A nanobody against an IS110 family transposase

The surface this nanobody covered was made of a helix, a neighboring strand and a loop near the end of the target chain, with hydrophobic and charged side chains lying close together. The target was an IS110 family transposase from Hyphomicrobiales, possibly just one domain of it.

Target sequence: MTTGDRPELKPVNVGAAAIDIGSKMHMAAVNPACTDIPVRTFGTFTEDLHHLTDWFKACGVTSVAMESTGVYWIPVYEILEQRGFEVILVNARYAKNVPGRKSDVSDAAWLRQLHSYGLLRGSF

Starting nanobody: DVQLVESGGGSVQAGGSLRLSCAASGKTDDILMVGWFRQAPGKEREGVAAGFTARPKTYYADSVKGRFTVSLDNAENTVYLQMNSLKPEDTALYYCAAAENLRSTALRPEHYDYWGQGTQVTVSS

Modelled complex:
């Protein structure tokens, strides 16, 4: 190990995932190192949410950040907590105000990236 | 900005009851989670009970389950902690706290944004 190299920024939460909650479907993102298809869409019915959480388990997810308008997050929160994940419902303004977002990154992938770097704290 | 003011602390014999109140004022519409914490002299602050403002979901430390109940009165912007069957080990300064983000790890003090001044609870044997 050399001490002369400048350290890179590294994720603090490799098991981070995120969900962009919708009324008709959910878009979920996992660590791209886990799968060739790190962003997927899921339906909103209970069996769809169990498929989503099965996928999270297969990808080594431990902590899930969610962003939602309205109340559609509630069934997702309940299933995620029941399945043993740490869950964070994020104030909608936090993710939009963090600089450095690339224009081709989905909202779910961006939220997961913020979560993976520990940038979703309650009091900035 | 949110201000939290606790009241209802005092001295009581073991086995007794107290009810703590926490009045919230300011921009309370952004608050998604509220909690009660306590700190005994020489110890770290620890989570006691917490709840969501949007639904009746509550969390309790194992040491208080079945004895303490957190409840919210949204009309009065007030959070309560009913403490029954009090033990000397419950002696501490009790704090009310509130958070803008909601977290399943609701009893960790680092997840809270706003804090009250604390109210002392003393339980004599």
């Amino acid at each position: 190990m050399t001490t002369g190299d400048r350290p890179e920024l590294k994720p603090v939460n490799v098991g981070a995932a995120a969900i962009d909650i919708g009324s008709k479907m959910h878009m979920a993102a996992v660590n791209p190192a886990c799968t060739d298809i790190p962003v997927r869409t899921f339906g909103t019915f209970t069996e769809d949410l169990h498929h989503l959480t099965d996928w999270f388990k297969a990808c080594g997810v431990t902590s899930v950040a969610m962003e939602s308008t309205g109340v559609y997050w509630i069934p997702v929160y309940e299933i995620l907590e029941q399945r043993g994940f740490e869950v964070i419902l994020v104030n909608a303004r936090y993710a939009k105000n963090v600089p450095g977002r690339k224009s081709d990154v989905s909202d779910a992938a961006w939220l997961r990236q913020l979560h993976s770097y520990g940038l979703l704290r309650g009091s900035f | 900005d949110v201000q939290l003011v606790e009241s209802g602390g005092g001295s009581v014999q073991a086995g007794g009851s107290l009810r703590l109140s926490c009045a919230a004022s300011g921009k309370t519409d952004d608050i998604l989670m509220v909690g009660w914490f306590r700190q005994a002299p020489g110890k770290e602050r620890e989570g006691v009970a917490a709840g969501f403002t949007a639904r009746p979901k509550t969390y309790y430390a194992d040491s208080v389950k079945g004895r303490f109940t957190v409840s919210l009165d949204n009309a009065e912007n007030t959070v309560y902690l009913q403490m029954n069957s009090l033990k000397p080990e419950d002696t501490a300064l009790y704090y009310c706290a509130a958070a803008e983000n909601l977290r399943s790890t609701a009893l960790r003090p680092e997840h809270y944004d706003y804090w009250g001044q604390g109210t002392q609870v003393t339980v004599s044997s």

Numbering ran sequentially along each chain, with no antibody scheme. Nothing was measured in the lab: the structures were predicted, and every effect was judged from the computed interface.

At the start, the binder's CDR2 lay against the target helix, around Ile74, Tyr77 and Glu81. CDR3 ran along the target strand from Glu86 to Leu89 and reached the loop around Leu120, while CDR1 met the target's Arg93. Each variant was made from the best design so far, which we will call the baseline, and compared with it.

1. K57Y, in CDR2, gave a much poorer predicted binder. The binder's Lys57 had formed a salt bridge with Glu81 on the target helix, and with tyrosine there the model could not place the nanobody reliably. Tyrosine can donate a hydrogen bond but has no positive charge, so the lost charge pairing was a likely cause. Lysine stayed.

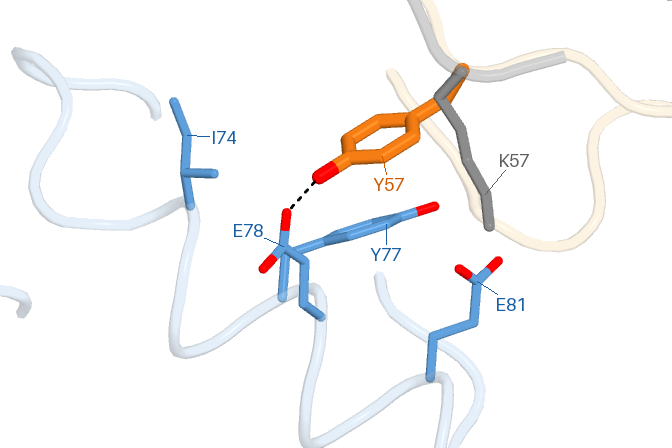
The K57Y edit near target Tyr77, Glu78 and Glu81, with the old side chain in gray, the new one in orange and target residues in blue. The close-ups each come from a single predicted structure, whose polar contacts are dashed; the text counts only contacts that most of the models share.

2. L32I in CDR1 and E100D in CDR3 were together computed to be strongly unfavorable, and were dropped. The binder's Leu32 had only grazed target Leu89, and its Glu100 had only grazed target Asn91. The variant had no dependable pose. Such light contacts did not explain so large a loss, and neither edit was tested alone.

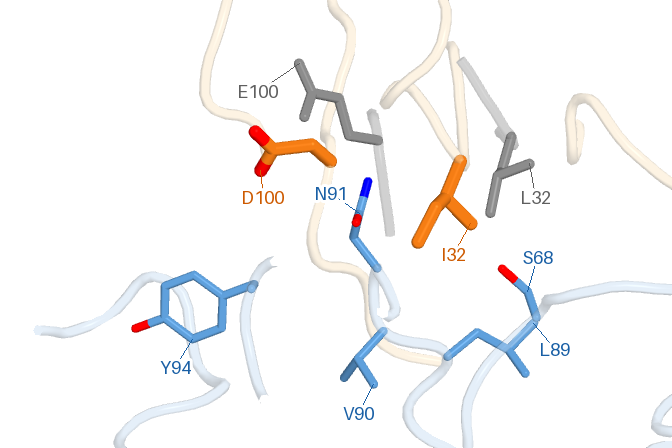
The L32I and E100D edits, with target Leu89, Val90 and Asn91.

3. With T105A, in CDR3, predicted affinity decreased. The binder's Thr105 had rested against Glu86 on the target strand and hydrogen-bonded to it. The alanine variant's placement was uncertain, but a lone methyl group offers a carboxylate no hydrogen bond and little surface, which may account for the loss. The baseline was unchanged.

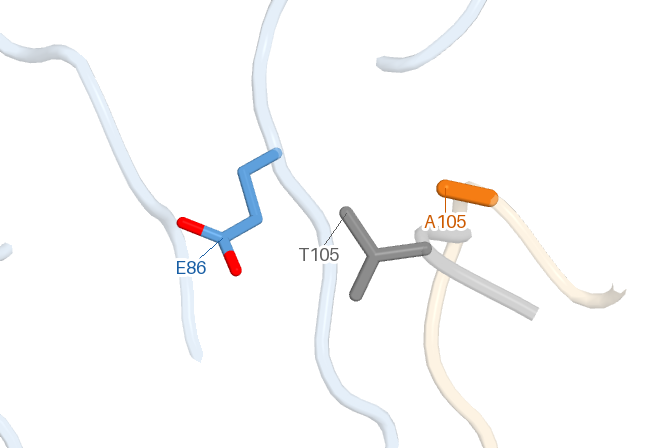
The T105A edit beside target Glu86.

4. F52P and R55I, both in CDR2, made a better predicted binder. The binder's Phe52 had leaned on target Tyr77, while Arg55 had lain against Ile74 and formed a salt bridge with Glu78. Afterwards Pro52 made no consistent contact, but Ile55 packed against Trp73, Ile74 and Tyr77. A branched hydrocarbon suits that hydrophobic face of the helix, and may have more than repaid the salt bridge. Proline could also have reshaped the loop, so the credit belonged to the pair. This became the baseline.

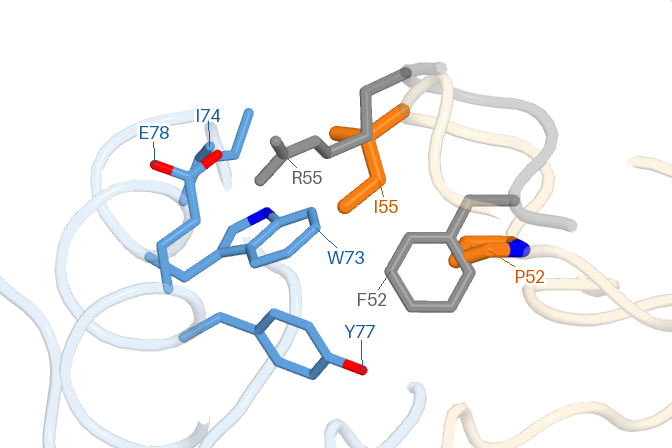
The R55I and F52P edits, with target Trp73, Ile74, Tyr77 and Glu78.

5. T105H was predicted to be harmless, though it brought no gain. Histidine still packed against target Glu86 but lacked threonine's hydrogen bond, and the binder's Asn101 lost its bond to the backbone of target Asn91. Set beside the alanine result, this suggested that keeping contact with Glu86 mattered more than that particular hydrogen bond. Threonine remained in the baseline.

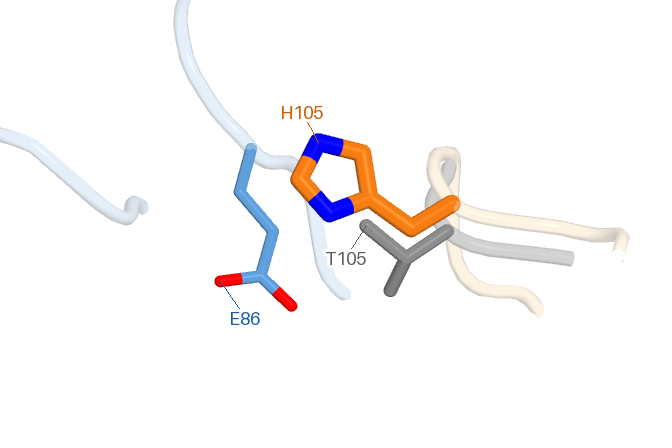
The T105H edit next to target Glu86.

6. Y59N in CDR2, combined with N101Q in CDR3, was computed to be unfavorable. The binder's Tyr59 had hydrogen-bonded to target Tyr77 and Glu81 and packed against the latter, whereas the shorter asparagine hardly reached Glu81. Gln101 kept Asn101's contact with target Val90 but lost the bond to the Asn91 backbone. Elsewhere, the binder's Thr105 let go of Glu86, while its Leu32 and Ser104 picked up target Ser68 and Tyr77, respectively. Losing tyrosine's reach was a plausible cause, though the edits could not be separated. Neither was kept.

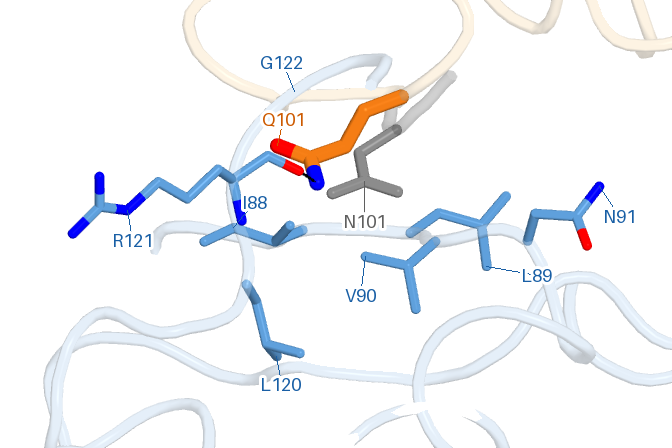
The N101Q edit, with target Val90, Asn91 and Arg121 among the surrounding residues.

7. Predicted affinity fell sharply with R103K and Y114D, both in CDR3. The binder's Arg103 had lain across target Ile88 and hydrogen-bonded to the backbone of Leu120, while Tyr114 had no regular contact with the target. No trustworthy pose emerged for the variant. Lysine keeps the charge but lacks arginine's flat, hydrogen-bonding guanidinium group, and aspartate at 114 might have disturbed the loop's own structure. Either could have been responsible, and both were discarded.

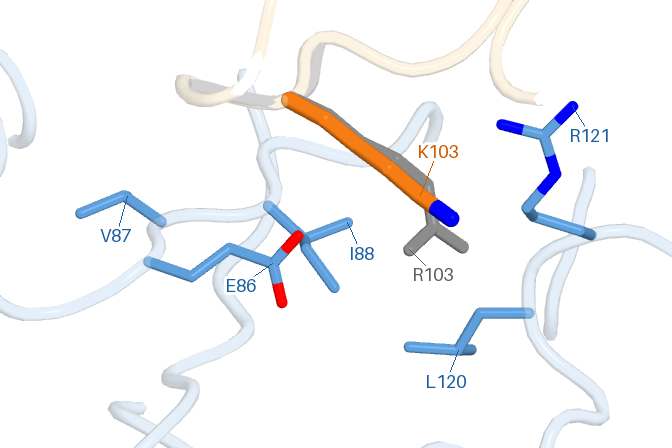
The R103K edit, with target Ile88, Leu120 and Arg121.

8. S104Y, in CDR3, was predicted to be very harmful. The binder's Ser104 had sat against target Glu81 and Val87, pairing backbone to backbone with Val87 and also bonding to that backbone through its hydroxyl. The model found no convincing placement for the tyrosine variant. A large ring probably could not fit where the chains ran so close, nor put its hydroxyl where serine's had been. Serine stayed.

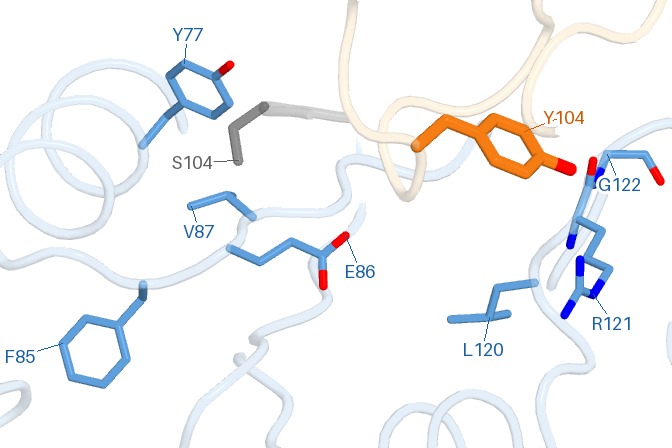
The S104Y variant laid onto the earlier design's pose, with target Tyr77, Phe85, Glu86 and Val87.

9. S104A was also a far poorer predicted binder, again without a reliable pose, and was set aside. Crowding could hardly explain this one, since alanine is essentially serine without its hydroxyl. Both edits at this position removed the short side chain able to bond to the backbone of target Val87, so that bond was probably what the site needed.

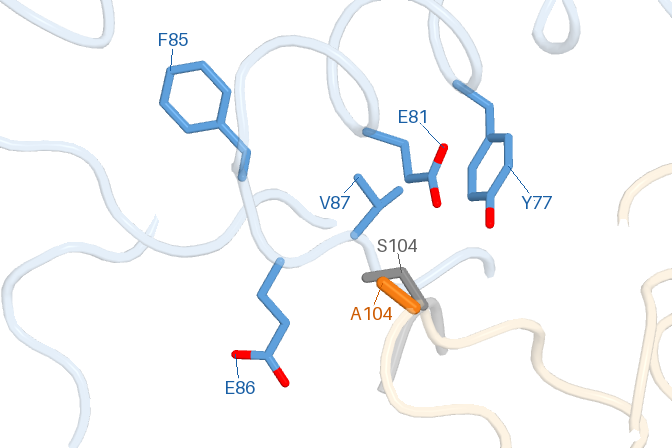
The S104A edit, with target Tyr77, Glu81 and Val87.

10. With D30S in CDR1 and T105R in CDR3, predicted affinity increased. Ser30 gave up the salt bridge that the binder's Asp30 had made with target Arg93, but kept a backbone hydrogen bond to Asn91. Arg105 packed against target Glu86, as threonine had, and replaced the hydrogen bond with a salt bridge. The binder's Ser104 also gained contact with target Tyr77. A long, positive side chain is a natural partner for Glu86, but no variant isolated its effect. Both edits entered the baseline.

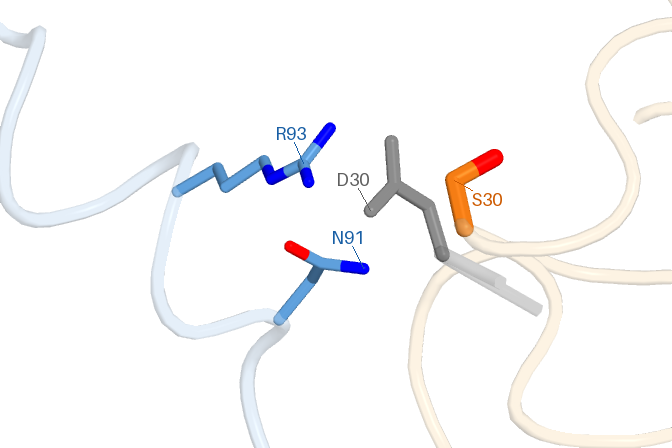
The D30S edit, with target Asn91 and Arg93.

11. N101L, in CDR3, was computed to be favorable. In the baseline, the binder's Asn101 had touched target Val90 and hydrogen-bonded to the backbones of Asn91 and Arg121. Leucine gave up those bonds and nestled against Ile88, Val90, Leu120 and Arg121. This patch between strand and loop was largely hydrophobic, so covering it with a nonpolar side chain of similar size was apparently worth more than the polar bonds. The edit was carried forward.

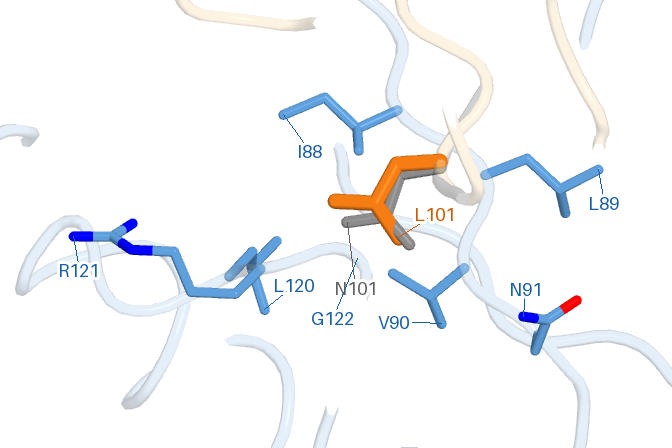
The N101L edit, with target Ile88, Val90, Leu120 and Arg121.

12. R103W lowered predicted affinity by a large margin and was not kept. Tryptophan maintained the contact that the binder's Arg103 had made with target Ile88 and added one with Glu86, but the hydrogen bond to the Leu120 backbone disappeared. Extra packing did not seem to replace arginine's long polar reach, a reading also consistent with the earlier variant containing lysine.

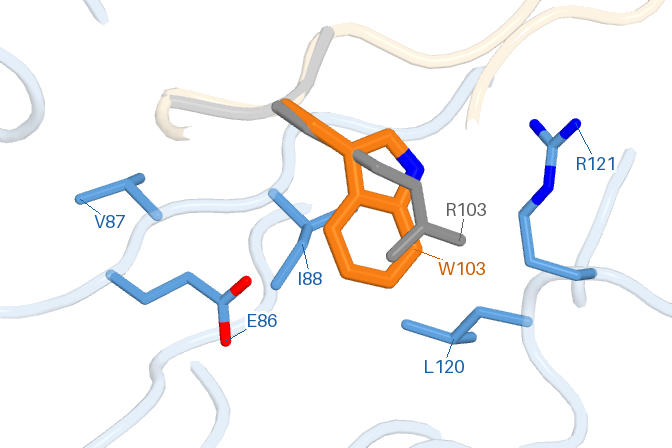
The R103W edit, with target Glu86, Ile88 and Leu120.

13. E110R and H111Y, further along CDR3, were together predicted to be highly harmful. Neither the binder's Glu110 nor its His111 had held a lasting contact with the target. Arg110 made none either, and Tyr111 merely brushed target Glu86. The contacts left this loss unexplained, and the baseline stood.

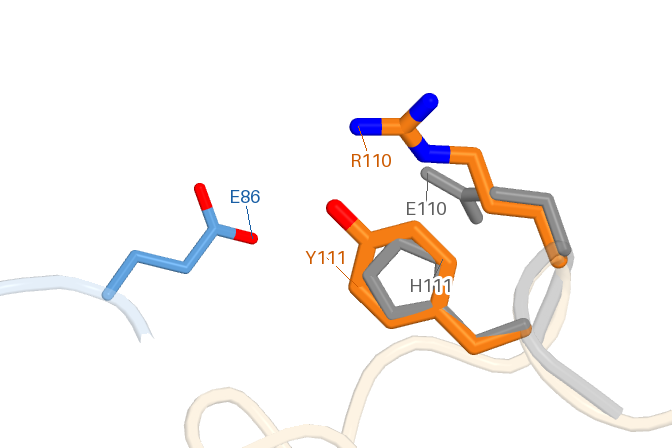
The E110R and H111Y edits, shown with target Glu86.

14. H111Y alone was likewise computed to be strongly unfavorable, and was dropped. Where histidine had stayed clear of the target, tyrosine again just skimmed Glu86. This edit was therefore enough for a large predicted loss without E110R. Perhaps His111 helped hold CDR3 in shape, although the interface contacts could not show that.

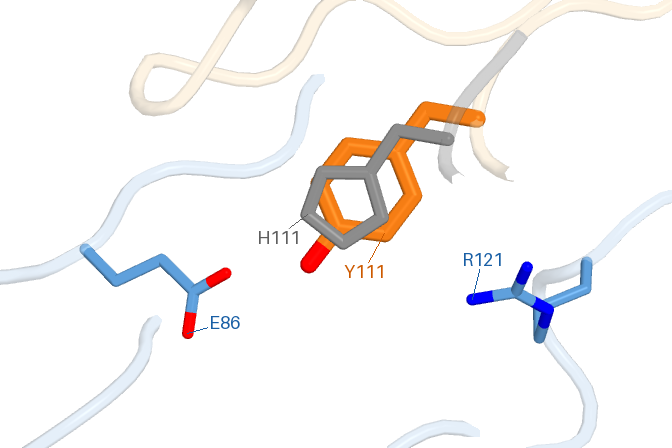
The H111Y edit, with target Glu86 and Arg121.

15. R103W and H111Y in combination made a much poorer predicted binder. Trp103 packed against target Glu86 and Ile88 and hydrogen-bonded to Glu86, but again lacked arginine's bond to the Leu120 backbone. Tyr111, unlike the histidine, now lay against target Ile88 and Arg121 and hydrogen-bonded to the latter. These new contacts did not rescue two edits that had each been predicted to be harmful alone, and neither was adopted.

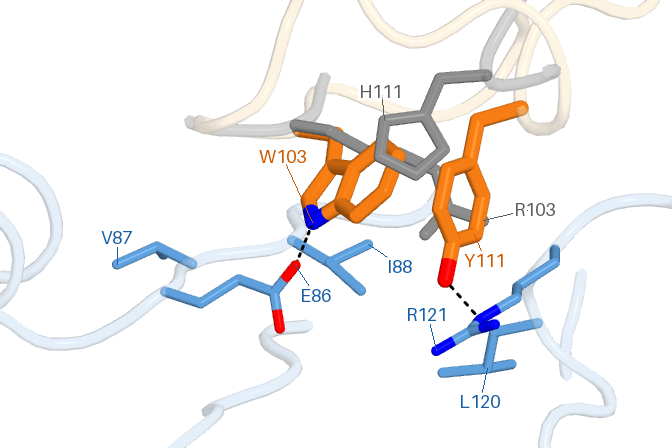
The R103W and H111Y edits, with target Glu86, Ile88, Leu120 and Arg121.

The best design overall was variant 11, carrying D30S, F52P, R55I, N101L and T105R. It was a far better predicted binder than the starting nanobody, although the model was only moderately sure of its interface.

Final nanobody: DVQLVESGGGSVQAGGSLRLSCAASGKTDSILMVGWFRQAPGKEREGVAAGPTAIPKTYYADSVKGRFTVSLDNAENTVYLQMNSLKPEDTALYYCAAAELLRSRALRPEHYDYWGQGTQVTVSS

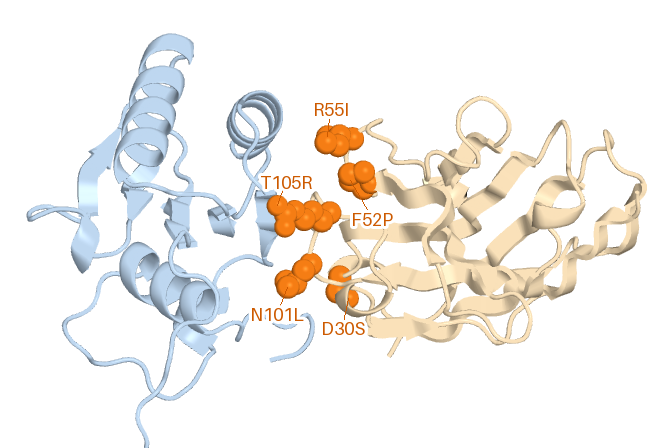
The whole final complex, with the target in pale blue, the binder in pale orange and the side chains that differ from the start as orange spheres.

So what did this target want? Along its strand, the predictions favored a closely fitted CDR3: leucine at 101 on the patch around target Ile88, Val90 and Leu120, arginine at 103 reaching the Leu120 backbone, and serine at 104 bonding to Val87. The binder's Leu102, never edited, paired with the backbone of target Leu89 and packed against Trp73 and Tyr77. Position 105 seemed to need a side chain able to engage target Glu86, with arginine in the best design.

On the helix, the predictions favored lysine at 57 facing target Glu81 and, on evidence from paired edits only, tyrosine at 59 and a hydrophobic residue at 55 alongside Pro52. They argued against giving up the charge at 57 or the serine at 104, trimming 105 to alanine, and putting tryptophan at 103 or tyrosine at 111, even where those rings made new contacts.